The target was a PD-(D/E)XK nuclease domain-containing protein from Pseudoalteromonas.

Target sequence: MDKQLALFNEIPSQKQNKETPKESNSRFCKDLEELLITLGFIETDNNNPDKNQFKKRAQYKDMYDSKRHSAFLLNHNIHGLLRIEAHRQVQSGSVDQKFPFFLESLKNAPEKKAILVFEGNGYKKEAFKWLLDNAEKTKNKKINVFGTIDTFIDYIKC

Starting minibinder: SPLSPAQRRALGRRLVGIARRLMRVARMLLQMNRRRGDNSPQGRRNNRAIRQMIRRLRKAIREGDNEKFAAVVTQVRREQRAILLQ

Predicted starting complex, target first:
């Protein structure tokens, strides 16, 4: 009984499938927030987080110098300041079309390290390969792209 | 120090919010194990513990006892951290 219930609750219900893409991404960011807290990071309202702290919806300027909020700005004890963008794509289309925008916007961020973390399997392999290749080519900034939460966790848990 | 009735209700609402997020993290951990294909004895122990976390959090929400609820939230967060750091 409890085992089947836990598995059933693990899978998004039909009511969750009515989420807009924006609502789905907001929920993903909230789940990542709880993950950071569980790993021992401390939420702050400070735009300049201290070590082991993170600010959610942290403001920066995108590629057009317009105001944008990253999911987090995390001051990691080992990695230093990390500008973190988080995006969920369950179905193909809209998020992978924005990969160039995400990459160029992170290049414009002031931090020396940035992260793109994705959930879902909806992105095109060619678009994701383009993103990996172009993130690797970025000079004067390390942009890490994680296609799964597992690899993101492995990177920040240290 | 005693909380006012309004403060107790606000604490209860915060605890429910935290518990719901912890249950979503628990489901994420189950999904991660499934994706990895982890059928080891440790992976099976982790899955059982995670399902128990969900049951304990749901029970705490139903019962509405803030003191016991806060203890459950604290314990679950500690257990999830231990699994995440494996």
């Amino acid at each position: 009984m409890d085992k089947q219930l836990a598995l059933f609750n693990e899978i998004p219900s039909q009511k969750q499938n009515k989420e807009t893409p924006k609502e789905s991404n907001s929920r993903f960011c909230k789940d990542l927030e709880e993950l950071l807290i569980t790993l021992g990071f401390i939420e702050t309202d400070n735009n300049n987080p201290d070590k082991n702290q993170f600010k959610k919806r942290a403001q920066y300027k995108d590629m057009y110098d317009s105001k944008r909020h990253s999911a987090f700005l995390l001051n990691h004890n080992i990695h230093g300041l990390l500008r973190i963008e988080a995006h969920r794509q369950v179905q193909s289309g809209s998020v992978d079309q924005k990969f160039p925008f995400f990459l160029e916007s992170l290049k414009n961020a002031p931090e020396k390290k940035a992260i793109l973390v994705f959930e879902g399997n909806g992105y095109k392999k060619e678009a994701f390969k383009w993103l990996l290749d172009n993130a690797e080519k970025t000079k004067n900034k390390k942009i890490n792209v994680f296609g799964t939460i597992d690899t993101f966790i492995d990177y920040i848990k240290c | 120090s005693p909380l006012s009735p309004a403060q107790r209700r606000a604490l209860g609402r915060r605890l429910v919010g935290i518990a719901r997020r912890l249950m979503r993290v628990a489901r994420m951990l189950l999904q991660m194990n499934r994706r990895r294909g982890d059928n080891s004895p440790q992976g099976r122990r982790n899955n059982r513990a995670i399902r128990q976390m969900i049951r304990r959090l749901r029970k705490a929400i139903r019962e509405g006892d803030n003191e016991k609820f806060a203890a459950v939230v604290t314990q679950v967060r500690r257990e999830q951290r231990a699994i995440l750091l494996q």

All structures and outcomes here were computed predictions, not measurements.

## Trial 1: M28Q, Q31K

On binder helix 1, Met28 lay against target Asp31 and Ile149, while Gln31 only grazed target Glu119. The predicted binding outlook for M28Q with Q31K was negative, and the starting design remained the baseline. The variant could not be placed reliably. Losing hydrophobic packing at position 28 was a plausible cause, though neither edit was tested alone.

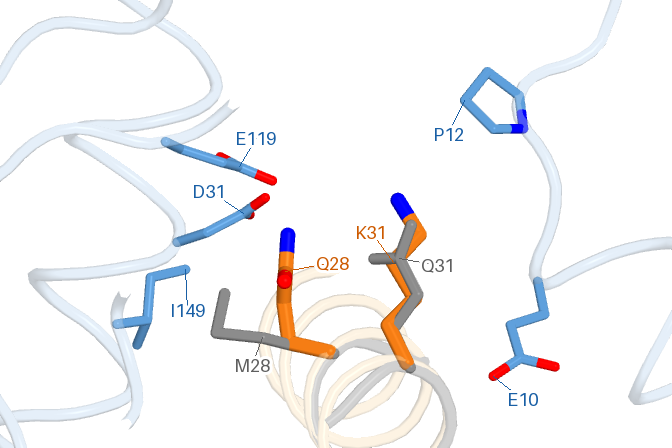
M28Q and Q31K overlaid on the earlier pose near target Asp31, Glu119 and Ile149, with old side chains gray, new ones orange and target residues blue. In every panel, a dashed line is a polar contact in that particular model; the text follows the consensus of the predictions, so the two can differ.

## Trial 2: R34V

Binder Arg34, on helix 1, had no consistent target contact. Edited by R34V, the binder was predicted to bind about as strongly, and the edit was dropped. The pose shifted and binder Val25 reached target Leu35, but Val34 found no partner, suggesting a position outside the interface.

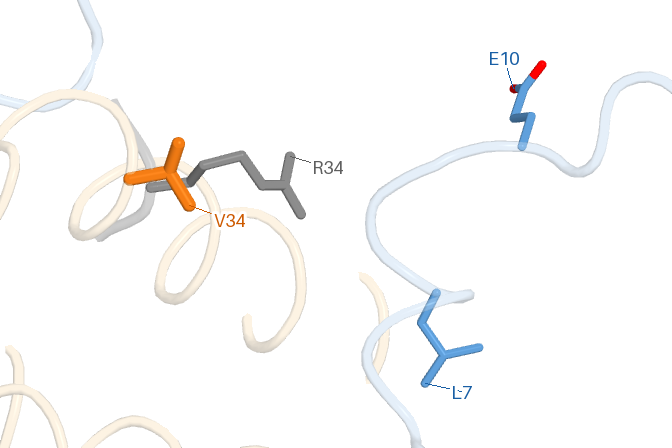
R34V with target Leu7 and Glu10.

## Trial 3: L22Q, R34K, F69L

Binder Leu22, on helix 1, rested against target Glu34; binder Arg34 and Phe69 (helix 3) made no lasting target contact. Bearing L22Q, R34K and F69L, the binder was predicted to bind less strongly, so the baseline stood. No dependable pose emerged, leaving the responsible edit unidentified.

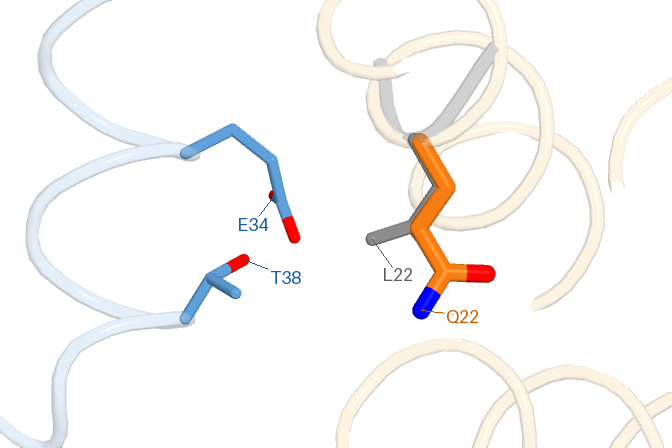
L22Q overlaid on the earlier pose beside target Glu34 and Thr38.

## Trial 4: R27E

The binder's Arg27, on helix 1, did not engage the target. Grafting R27E onto the baseline left its predicted grip about unchanged, and the edit was not kept. The pose shifted, adding packing elsewhere against target Lys30 and Leu35. The glutamate itself stayed unengaged, probably explaining why the charge reversal was tolerated.

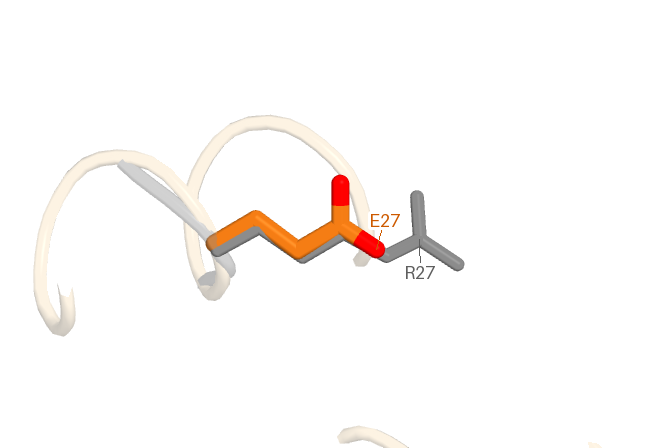
R27E with the old binder overlaid on the new pose and no target residue close enough to draw.

## Trial 5: R21S, V25I

On binder helix 1, Arg21 and Val25 both leaned on target Glu34, the arginine also forming a salt bridge. Given R21S and V25I, the variant was expected to far surpass the baseline in binding, and both edits were carried forward.

In a shifted pose, binder Ser21 hydrogen-bonded to target Asp31 while still touching Glu34, and binder Ile25 spanned target Glu34 and Leu35. Binder Met28 replaced Met32 against target Ile153, and binder Arg36 bridged to target Asp154. A compact polar residue beside a larger hydrophobic one may have seated the helix better, but their contributions could not be separated.

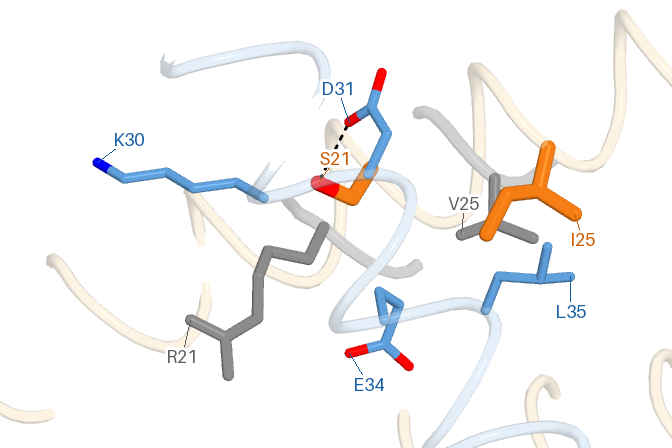
R21S and V25I with target Lys30, Asp31, Glu34 and Leu35.

## Trial 6: R24P

Binder Arg24, on helix 1, formed a salt bridge with target Asp31 and lay against target Arg27 despite their like charges. The R24P variant was predicted to bind far less avidly than the baseline and was discarded.

Proline still touched target Asp31, but the salt bridge and binder Ser21's hydrogen bond disappeared as the pose moved, bringing new contacts with target Gln4 and Phe8. Proline lacks both a charge and a backbone amide hydrogen, so it probably disturbed the helix as well as the pairing.

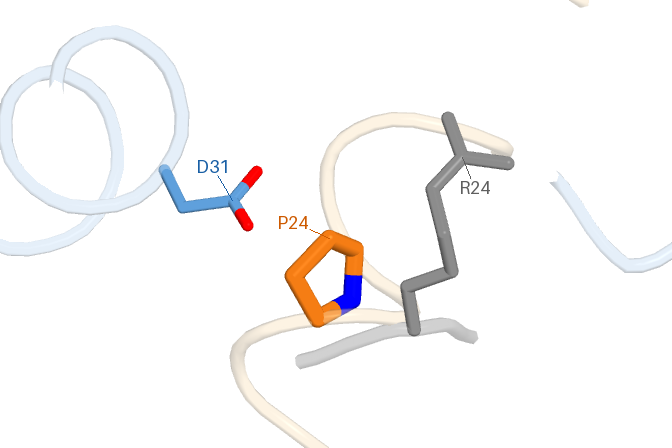
R24P beside target Asp31, with the old binder overlaid on the new pose.

## Trial 7: I25L, A71R

Binder Ile25 sat against target Glu34 and Leu35, whereas binder Ala71, on helix 3, had no regular target partner. The predicted binding outlook for I25L with A71R was strongly negative, and neither was retained. The pose changed, and neither new residue held a target contact. Isoleucine's branching may have fitted where leucine's did not, although an indirect effect of A71R remained possible.

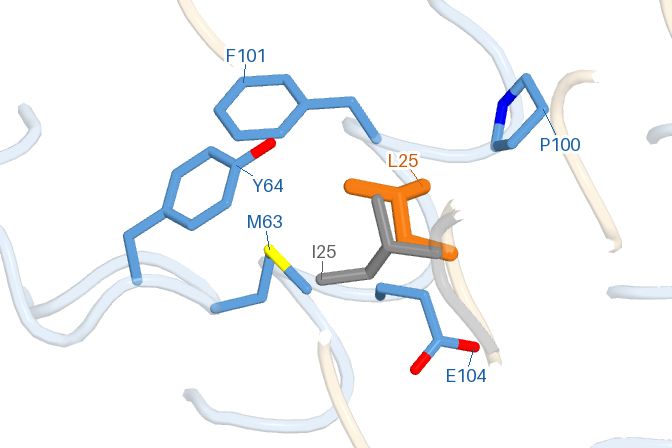
I25L with the old binder overlaid on the new pose, near target Met63, Tyr64, Pro100, Phe101 and Glu104.

## Trial 8: M32R

Binder Met32, on helix 1, lay against target Asp150. With M32R alone, the binder was predicted to bind much more strongly and became the baseline. Arginine touched the same residue, so the contacts did not explain the gain. A positive charge plausibly suited the acidic surface around target Asp150 and Asp154, though no new salt bridge appeared.

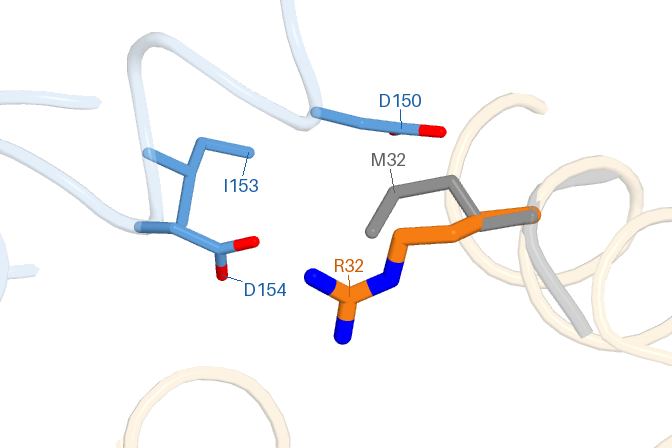
M32R near target Asp150, Ile153 and Asp154, with the old binder overlaid on the new pose.

## Trial 9: S21D, I61D

Binder Ser21 hydrogen-bonded to target Asp31; binder Ile61, on helix 2, had no stable target contact. Bearing S21D and I61D, the binder was predicted to bind far less strongly, and the baseline held.

Binder Asp21 reached target Lys30 but lost the hydrogen bond and sat close to target Asp31 and Glu34. Repulsion among these acids was a likely cost. Binder Asp61 made no steady target contact, but replacing a hydrophobic residue with a charge could also have unsettled the fold.

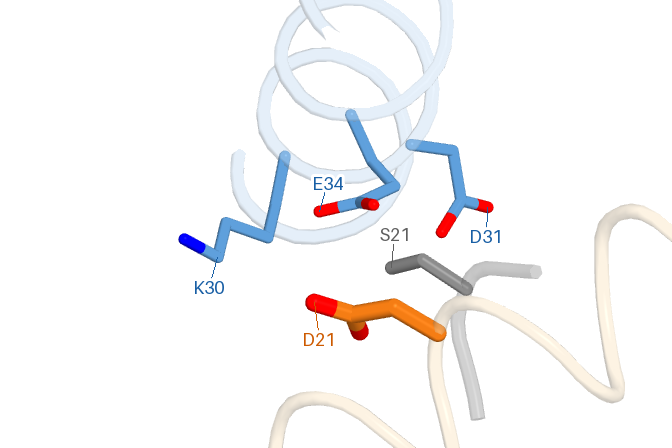
S21D with target Lys30, Asp31 and Glu34.

## Trial 10: L22Q, M28F, I50V

Binder Leu22 touched target Glu34, binder Met28 touched target Ile153, and Ile50 on binder helix 2 lay outside the interface. Grafting L22Q, M28F and I50V onto the baseline improved its predicted grip, and all three were kept.

As the pose adjusted, binder Gln22 hydrogen-bonded to target Glu34, and binder Phe28 settled among target Phe8, Ile149, Asp150 and Ile153. Binder Val50 remained unengaged. Broader aromatic packing and the added hydrogen bond may together have outweighed the loss of binder Arg36's bridge to target Asp154. L22Q had also appeared in trial 3's losing combination, a reminder that grouped results say little about individual edits.

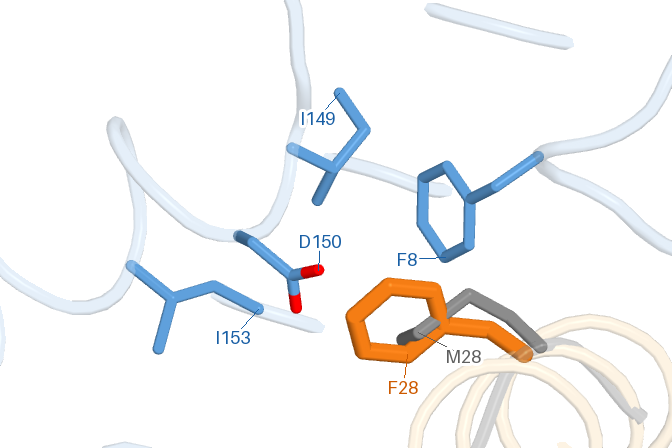
M28F among target Phe8, Ile149, Asp150 and Ile153, with the old binder overlaid on the new pose.

## Trial 11: R27L, R36N, L84F

Leu84, on binder helix 3, nestled against target Leu35, Leu39 and Ile153, with a backbone hydrogen bond to target Lys157. Binder Arg36 brushed target Asp150, and binder Arg27 had no partner. Given R27L, R36N and L84F, the variant was expected to fall far short of the baseline in binding and was set aside. No reliable pose was found. Phenylalanine may have been too bulky for that hydrophobic patch, but it was not tested alone.

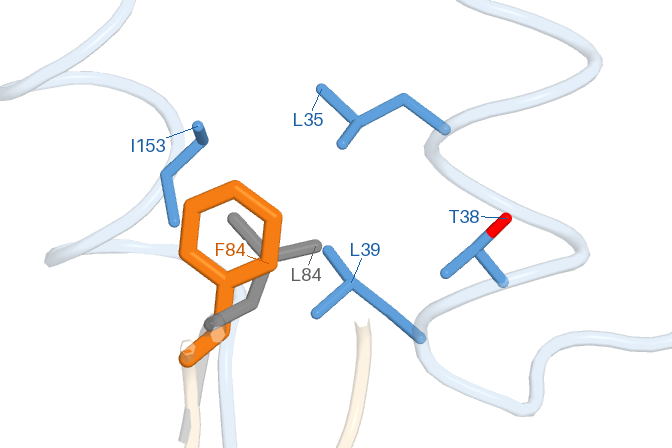
L84F overlaid on the earlier pose beside target Leu35, Thr38, Leu39 and Ile153.

## Trial 12: R32E, L84V

Binder Arg32 rested on target Asp150, and binder Leu84 covered target Leu35, Leu39 and Ile153. The variant with R32E and L84V was predicted to bind less avidly than the baseline and was rejected.

Binder Glu32 put a negative charge beside target Asp150. Binder Val84 kept target Leu39 and the backbone bond to Lys157, but no longer reached Leu35 or Ile153. Repulsion, reduced packing or both could have caused the decline.

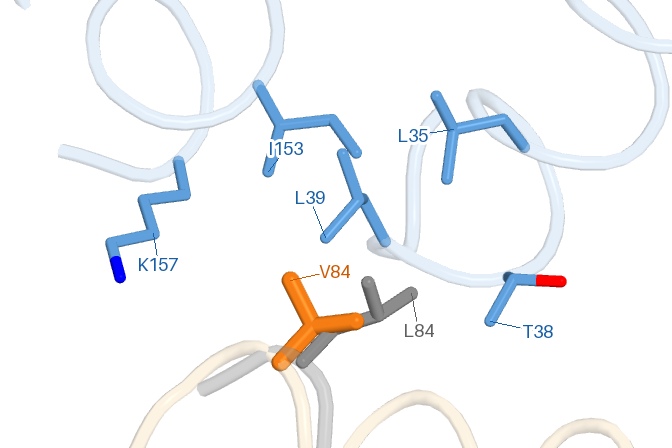
L84V with target Leu35, Thr38, Leu39, Ile153 and Lys157.

## Trial 13: F28Y

Binder Phe28 contacted target Phe8, Ile149, Asp150 and Ile153. The predicted binding outlook for F28Y was neutral, so phenylalanine stayed. Tyrosine gained a hydrogen bond to target Asp150 and lost contact with target Phe8, changes that may have roughly cancelled.

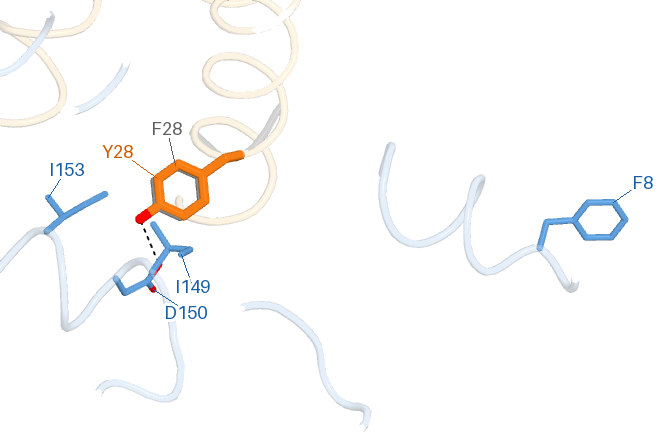
F28Y with target Phe8, Ile149, Asp150 and Ile153.

## Trial 14: R51K, R58G, R77V

Arg77, on binder helix 3, formed a salt bridge with target Glu34 and lay along target Ile37. Arg51 and Arg58, on binder helix 2, had no persistent target contacts. Edited by R51K, R58G and R77V, the binder was predicted to bind less strongly, and the baseline remained.

Binder Val77 only skimmed target Glu34 and Thr38, and binder Arg81 lost its hydrogen bond to target Leu39's backbone. New bridges from binder Arg32 and Arg36 to target Asp150 apparently did not compensate. Glycine may also have weakened helix 2.

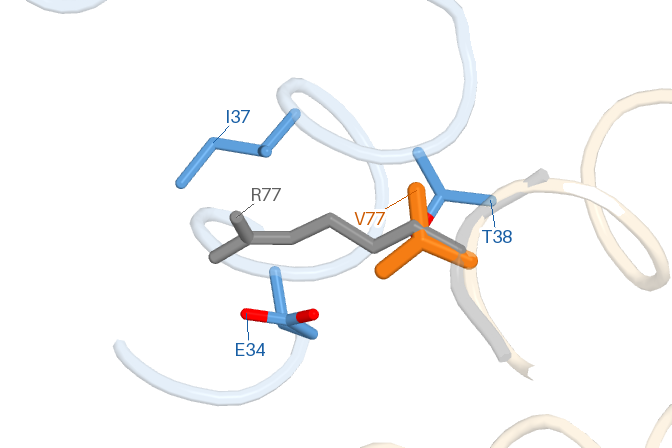
R77V with target Glu34, Ile37 and Thr38.

## Trial 15: Q31R

Binder Gln31 made only glancing contact with target Asn9. Bearing Q31R, the binder was predicted to bind with roughly unchanged strength, and the edit was not adopted. Arginine found no steady partner, consistent with a peripheral position.

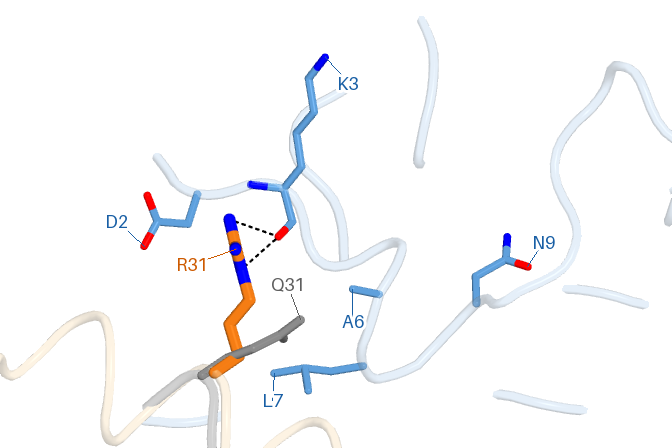
Q31R with target Asp2, Lys3, Ala6, Leu7 and Asn9.

## The resulting design

The best design came from trial 10 and carried R21S, L22Q, V25I, M28F, M32R and I50V. It was predicted to bind far better than the start, with a confidently modelled interface.

Final sequence: SPLSPAQRRALGRRLVGIARSQMRIARFLLQRNRRRGDNSPQGRRNNRAVRQMIRRLRKAIREGDNEKFAAVVTQVRREQRAILLQ

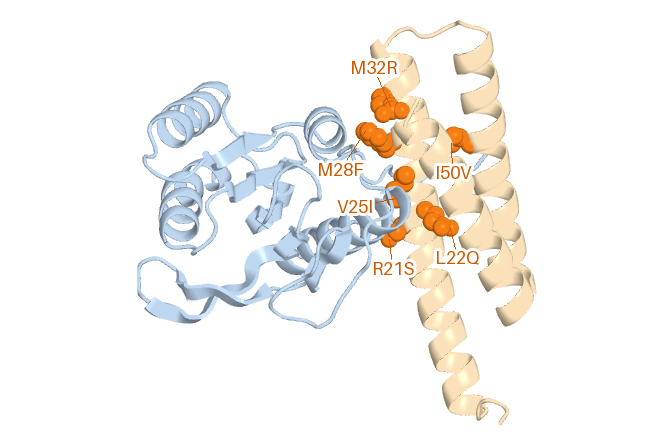
The final complex, with the target pale blue, the binder pale orange and side chains changed from the start as orange spheres.

## What the predictions favored

Binder helices 1 and 3 carried the interface. The predictions favored closely fitted hydrophobic residues over target Leu35, Leu39, Ile149 and Ile153: isoleucine at binder position 25, phenylalanine or tyrosine at 28, and leucine at 84.

Around these, they favored neutral hydrogen-bonding or positive side chains facing the target's acids. Binder Ser21 and Arg24 met target Asp31, binder Gln22 and Arg77 met target Glu34, and binder Arg32 and Arg35 met target Asp150. M32R was the only gain isolated to one edit. Binder Arg35, Arg81 and Leu85 made contacts but were never varied, while binder positions 27, 31 and 34 tolerated the single edits tried.

The clearest thing to avoid was proline at binder position 24. Grouped edits also argued, less certainly, against acids at 21 or 32, leucine at 25, glutamine at 28, valine at 77, and phenylalanine or valine at 84.